The target is a dual specificity protein phosphatase family protein from a Chloroflexota bacterium.

Target sequence: MTADWITQRLAVSGYPSSKTDFGQFDAIINVDKYTPYKTDTYTEHLPLLDGPGNPPEEVAIVVRRIDHLTAKGRLLVHCASGVSRSPFVIALYFTWRYGLFWDDALGLVAKRRTRALNIDRGLLEQTEQVLAALANGRR

Starting minibinder: DDDDDRRRRRRKRRLKRMFLRILRLIRRRRIGNDPLVRKLRRIASRIDTADDAELDKAFDEMFMILVDVQRMAKR

This is the structural model for those sequences.
């Protein structure tokens, strides 16, 4: 597992392992189906499909949890390989919270991730629906 | 070429927009940090003459300032 820091408080990766230095994180969001590791670090398991079919409001929940947990400490957001679901929700977070254009948000994550991104097209097709859900929930 | 020039102009406009967004946050939330504001203004002053590599660096630096300022504004 290689964790890549996108900001000082937000990292992205694939699966952690038993050899991962969990001390570098105050919290973990796991958006994969499986949790093939054990840790004492606070973890939220918020699984997403790597494809179409996620309710947009459930994706929006993940993005809001990123905002909350990065306000409190250093957060790891991970999926299986760290190239689809976790980059996708981080780019949504940058777009929603900081007002980045979508292509700039994706580019930022891609630049900092040490593996090439390969975000599923089914996820990408839901981007606007998730952003709409986030806008309604910000009230 | 013409496509490269158009793309570079768009990147410059987006950076100037981010610069103004950060300034607005600093003013509205009374964030007093003169070294941060000086760094931000220095980055912004170079936008119009920047090449692609310089624009990439300016974007990265300015975004990190925006993240820091946004966090300060929540306190």
């Amino acid at each position: 597992m290689t964790a890549d820091w996108i900001t000082q408080r937000l990292a992205v990766s694939g699966y952690p392992s038993s050899k991962t230095d969990f001390g570098q994180f105050d919290a973990i969001i796991n958006v994969d189906k499986y949790t093939p590791y054990k840790t004492d670090t606070y973890t939220e398991h918020l699984p997403l499909l790597d494809g179409p079919g996620n309710p947009p409001e459930e994706v929006a929940i993940v993005v809001r949890r990123i905002d909350h947990l990065t306000a409190k400490g250093r957060l790891l957001v991970h999926c299986a390989s760290g190239v689809s679901r976790s980059p996708f929700v981080i780019a949504l977070y940058f777009t929603w919270r900081y007002g980045l254009f979508w292509d700039d948000a994706l580019g930022l994550v891609a630049k900092r991730r040490t593996r090439a991104l390969n975000i599923d097209r089914g996820l990408l097709e839901q981007t606007e629906q998730v952003l709409a859900a986030l806008a309604n929930g910000r009230r | 070429d013409d496509d490269d020039d158009r793309r570079r102009r768009r990147r410059k406009r987006r950076l100037k927009r981010m610069f103004l967004r950060i300034l607005r946050l600093i003013r509205r939330r009374r964030i007093g940090n003169d070294p941060l504001v000086r760094k931000l203004r220095r980055i912004a002053s170079r936008i119009d003459t920047a090449d692609d590599a310089e624009l990439d660096k300016a974007f990265d630096e300015m975004f990190m300032i925006l993240v820091d300022v946004q966090r300060m504004a929540k306190r």

All structures and binding changes here are computer predictions, not measurements.

Q: The binder's Arg14 forms salt bridges with the target's Asp103 and Asp104, and its Arg21 hydrogen-bonds to the backbone of the target's Tyr98. What do Arg14Gln and Arg21Lys, both in helix 1, do?

A: The pair is predicted to be deleterious. Gln14 hydrogen-bonds to the target's Phe101 backbone but cannot form salt bridges, and Lys21 merely rests against Tyr98. The binder's Arg10 and Arg11 reach Asp104, apparently without making up the loss.

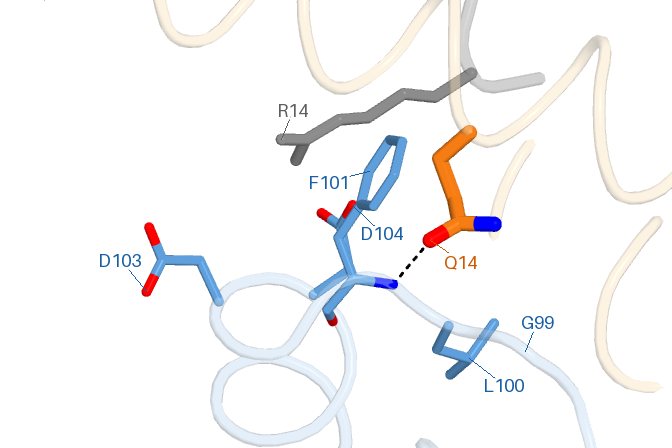
Arg14Gln near the target's Phe101, Asp103 and Asp104, with the old side chain gray, the new one orange and target residues blue. Dashes in these pictures mark polar contacts in a single prediction; some don't hold up in repeat predictions, and the text doesn't count them.

Q: The binder's Arg14 and Arg17 both lie against the target's Phe101. What about Arg14Asp with Arg17Asp?

A: This ranks far lower, and the model finds no reliable placement for the binder. Repulsion from the target's Asp103 and Asp104 is a plausible cause.

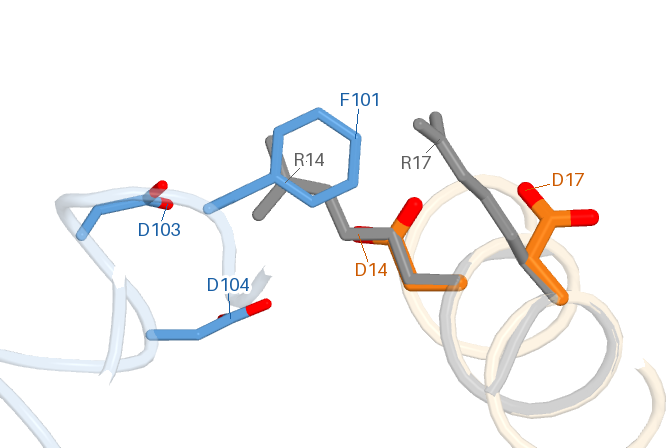
Arg14Asp and Arg17Asp, overlaid on the earlier pose, near the target's Phe101, Asp103 and Asp104.

Q: In helix 3, Phe63 nestles among the target's Phe94, Tyr98, Leu100 and Leu108, while Arg71 sits by the target's like-charged Arg9. How do Phe63Leu and Arg71Gln fare?

A: The variant is predicted to bind much more weakly, in a different pose. Leu63 misses Leu100, and Gln71 now hydrogen-bonds to the target's Asp104. Leucine may be too small to anchor this hydrophobic patch, though neither substitution is tested alone.

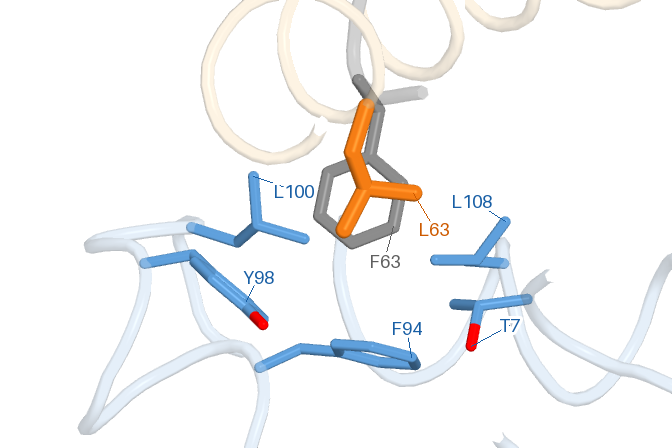
Phe63Leu among the target's Phe94, Tyr98, Leu100 and Leu108.

Q: On the same helix, Asp56 grazes the target's Lys111, and Phe59 covers its Leu100, Asp104 and Leu108. What follows from Asp56Arg and Phe59Met?

A: Together they are predicted to be very damaging. Arg56 finds no lasting partner, Met59 keeps only Leu100, and the binder's Arg14 loses both salt bridges. A flexible methionine probably covers this surface less well than a ring.

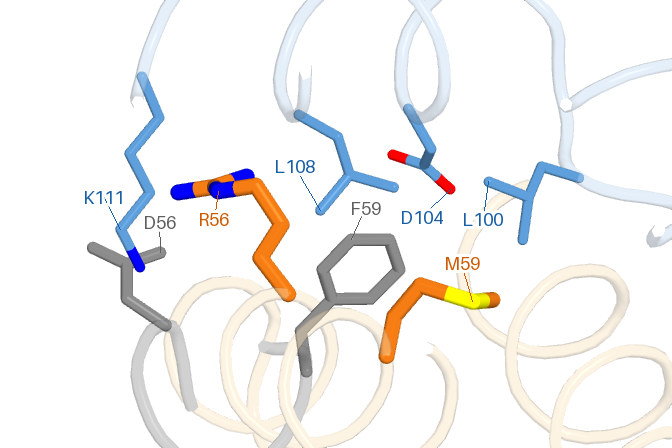
Phe59Met and Asp56Arg by the target's Leu100, Asp104, Leu108 and Lys111.

Q: Further along helix 3, Leu66 touches the target's Tyr98, and Gln70 touches both Tyr98 and Arg97. What happens with Leu66Tyr and Gln70Asp?

A: The change is predicted to be beneficial, and this becomes the best design so far. Tyr66 still lies against Tyr98, while Asp70 forms a salt bridge with Arg97 and a hydrogen bond with Tyr98. Complementary charge likely helps, though the larger ring may contribute too.

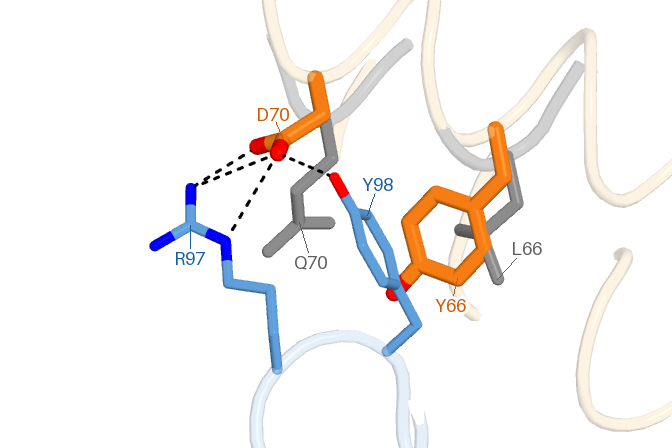
Gln70Asp and Leu66Tyr beside the target's Arg97 and Tyr98.

Q: The binder's Arg17 now hydrogen-bonds to the target's Gly99 backbone besides touching Phe101, and Val67 contacts the target's Thr7 and Tyr98. Do Arg17Leu and Val67Leu matter?

A: They are predicted to be neutral and are not kept. Leu17 loses the hydrogen bond but retains Phe101, and Leu67 keeps both neighbors. Nonpolar contact may suffice at these positions.

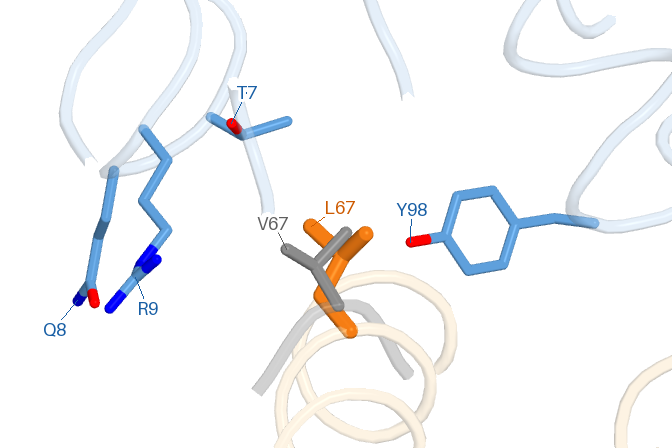
Val67Leu near the target's Thr7 and Tyr98.

Q: In the best design so far, Arg71 touches the target's Arg9 and Ala71 and bonds with its Asp67, Thr70 and Tyr93. The binder's Lys74 only brushes Ala71. What do Arg71Tyr and Lys74Arg bring?

A: The variant is predicted to bind more tightly, so both substitutions carry forward. Tyr71 lies against Arg9 and Ala71, while Arg74 takes over the salt bridge and backbone hydrogen bond to Asp67, plus the hydrogen bond to Tyr93. This may preserve the polar network while removing a positive charge beside Arg9.

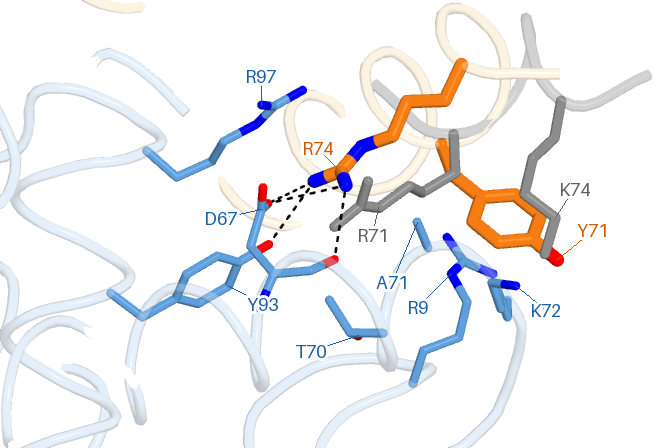
Arg71Tyr and Lys74Arg amid the target's Arg9, Asp67, Ala71 and Tyr93.

Q: With the binder's Arg14 bridging to the target's Asp103 and Asp104, and Arg74 bonded to its Asp67 and Tyr93, where do Arg14Glu and Arg74Lys lead?

A: They rank lower. Glu14 puts a negative charge beside Asp104, and Lys74 keeps the salt bridge but loses both hydrogen bonds. Either change could be responsible.

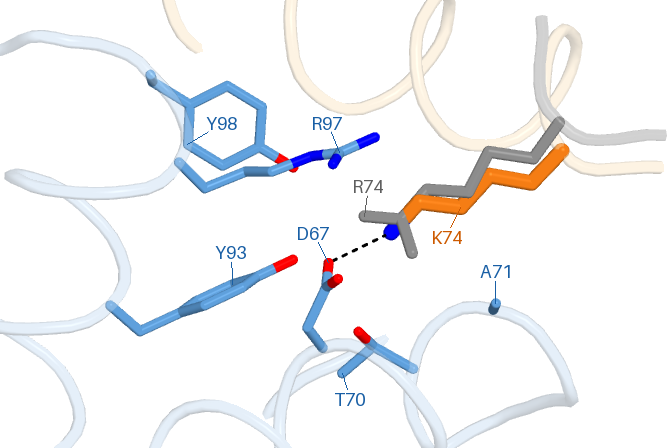
Arg74Lys near the target's Asp67, Ala71 and Tyr93.

Q: The binder's Asp68 bonds with the target's Gln8 and Arg9, and Tyr71 leans on Arg9 and Ala71. What is the effect of Asp68Ala with Tyr71Glu?

A: The pair is predicted to be tolerated, leaving the best design so far unchanged. Ala68 makes no lasting contact, but Glu71 forms its own salt bridge to Arg9, so one acid may stand in for the other.

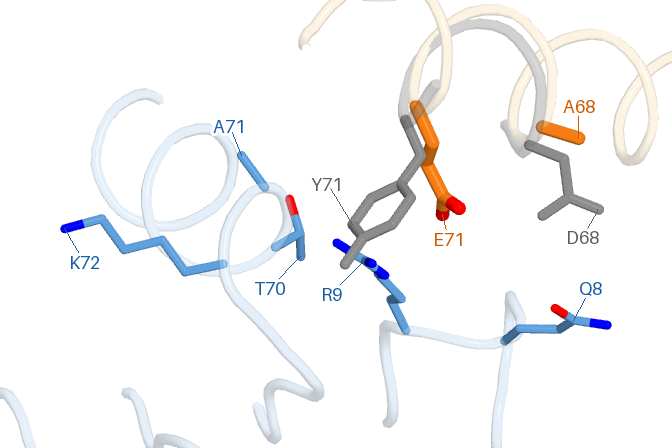
Tyr71Glu and Asp68Ala by the target's Gln8, Arg9 and Ala71.

Q: Phe59 sits over the target's Leu100, Asp104 and Leu108, and Tyr71 beside its Arg9. How does the binder respond to Phe59Tyr and Tyr71Asp?

A: It ranks about the same, and neither is adopted. Tyr59 gives up Leu100 but keeps Leu108 and hydrogen-bonds to Asp104, while Asp71 pairs with Arg9. Unlike methionine, tyrosine preserves the ring, which may be what position 59 needs.

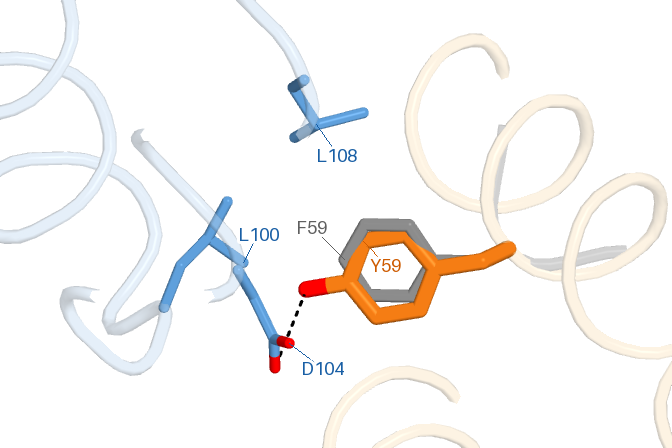
Phe59Tyr near the target's Leu100, Asp104 and Leu108.

Q: The binder's Arg10 has no stable partner, and its Asp60 forms a salt bridge with the target's Lys111. What about Arg10Tyr and Asp60Leu?

A: The outcome is predicted to be neutral, so both are set aside. Tyr10 also lacks a partner, while Leu60 and the binder's Met64 touch the target's Arg112. The new packing may offset the lost salt bridge.

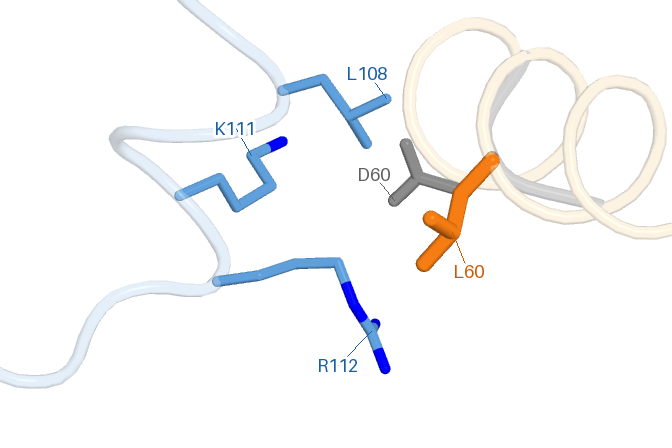
Asp60Leu beside the target's Lys111 and Arg112.

Q: Take the unpartnered Arg10 again, along with Tyr71, which contacts the target's Arg9 and Ala71. What do Arg10Glu and Tyr71Phe change?

A: The ranking hardly moves, and the best design so far stays. Glu10 makes no lasting contact, and Phe71 keeps both neighbors, suggesting that the tyrosine hydroxyl is dispensable.

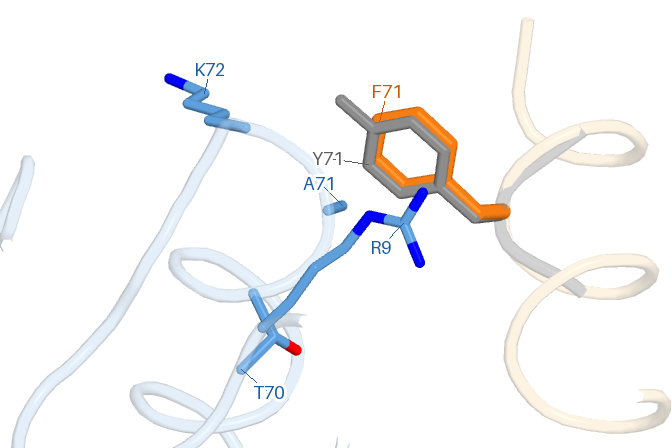
Tyr71Phe by the target's Arg9 and Ala71.

Q: This round pairs Arg14His with Asp56Glu. The binder's Arg14 holds the target's Asp103 and Asp104, while Asp56 just skims its Lys111. What results?

A: The design is predicted to bind more weakly. His14 hydrogen-bonds to Asp104 but forms neither salt bridge, Glu56 has no stable partner, and the binder's Arg21 loses its bond to the target's Tyr98. Histidine, shorter and mostly uncharged, seems a poor stand-in for arginine.

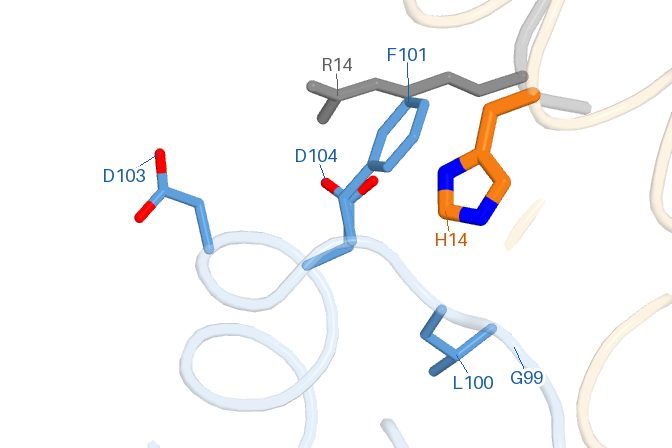
Arg14His near the target's Phe101, Asp103 and Asp104.

Q: The binder's Asp70 bonds with the target's Arg97 and Tyr98, and Tyr71 rests on its Arg9. How do Asp70Arg and Tyr71Arg do?

A: These substitutions are predicted to be deleterious. Arg70 loses both bonds and faces Arg97, while Arg71 faces Arg9. Repulsion between positive charges is the likely reason.

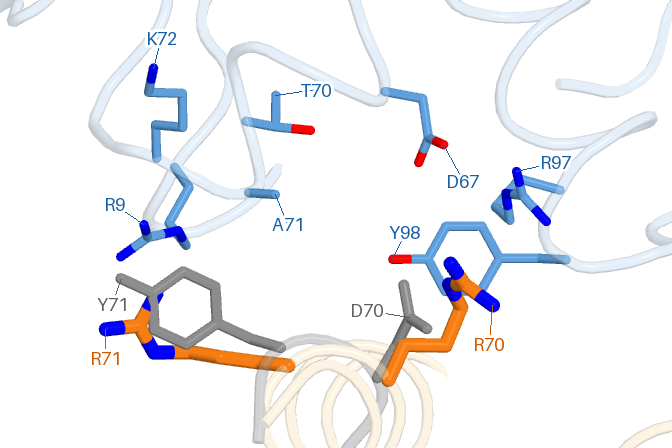
Asp70Arg and Tyr71Arg by the target's Arg9, Arg97 and Tyr98.

Q: The binder's Val67 lies against the target's Thr7 and Tyr98, while Arg10 has no regular contact. What comes of Arg10Tyr with Val67Asp?

A: The variant ranks lower. Tyr10 remains unpartnered. The binder's new Asp67 bonds with the target's Arg9 and Tyr98, but its Asp70 loses Tyr98 and its Asp60 trades Lys111 for Arg112. Since leucine is tolerated at 67, partly burying a charge may cost more than the new bonds repay.

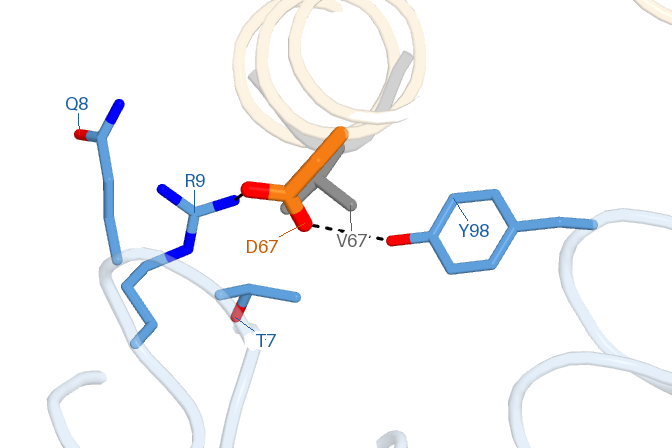
Val67Asp among the target's Thr7, Arg9 and Tyr98.

Q: Now Arg10Tyr accompanies Arg14Trp, replacing one arginine without a partner and one that engages the target's Phe101, Asp103 and Asp104. What happens?

A: The pair is predicted to be highly damaging. Tyr10 touches Phe101, and Trp14 spreads over the target's Gly99, Leu100 and Phe101, but position 14's salt bridges vanish and the binder's Arg17 loses its contacts. Arg10Tyr is tolerated in an earlier pairing, so the tryptophan is the likelier cause.

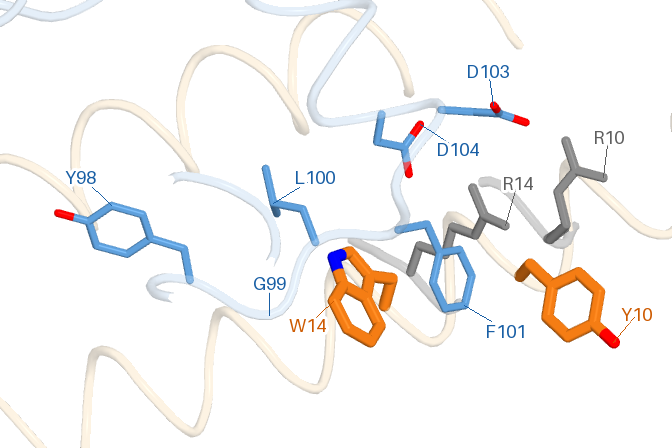
Arg14Trp and Arg10Tyr near the target's Gly99, Leu100, Phe101, Asp103 and Asp104.

The best design overall carries Leu66Tyr, Gln70Asp, Arg71Tyr and Lys74Arg, and it ranks higher than the start, with a confidently predicted interface.

Final sequence: DDDDDRRRRRRKRRLKRMFLRILRLIRRRRIGNDPLVRKLRRIASRIDTADDAELDKAFDEMFMIYVDVDYMARR

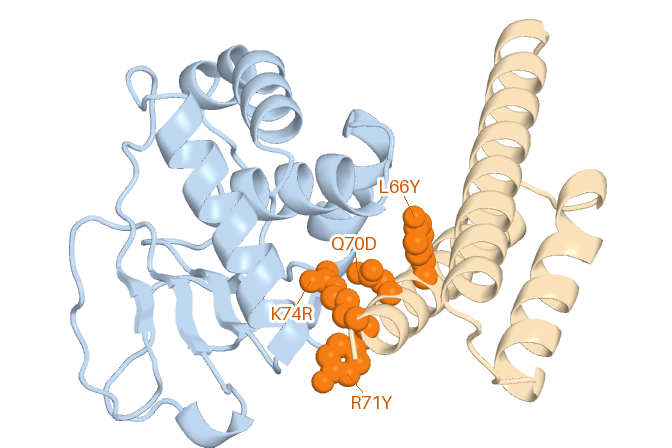
The final complex, with the target pale blue, the binder pale orange and the side chains that differ from the start as orange spheres.

The predictions favor a hydrophobic center on helix 3, flanked by matched charges, although paired substitutions leave each residue's share uncertain. At the center, they favor Phe63 against the target's Phe94, Tyr98, Leu100 and Leu108, an aromatic ring at binder position 59, and Tyr66 with a nonpolar residue at 67 beside Tyr98.

Around this, they favor Arg14 for the target's Asp103 and Asp104, Asp70 for its Arg97, and Arg74 for its Asp67 and Tyr93. Binder position 71 accepts an aromatic or acidic side chain, and positions 10, 60 and 68 appear forgiving. The changes to avoid are replacing Arg14, removing the rings at 59 or 63, placing an acid at 67, and turning positive charges at 70 and 71 toward the target's arginines.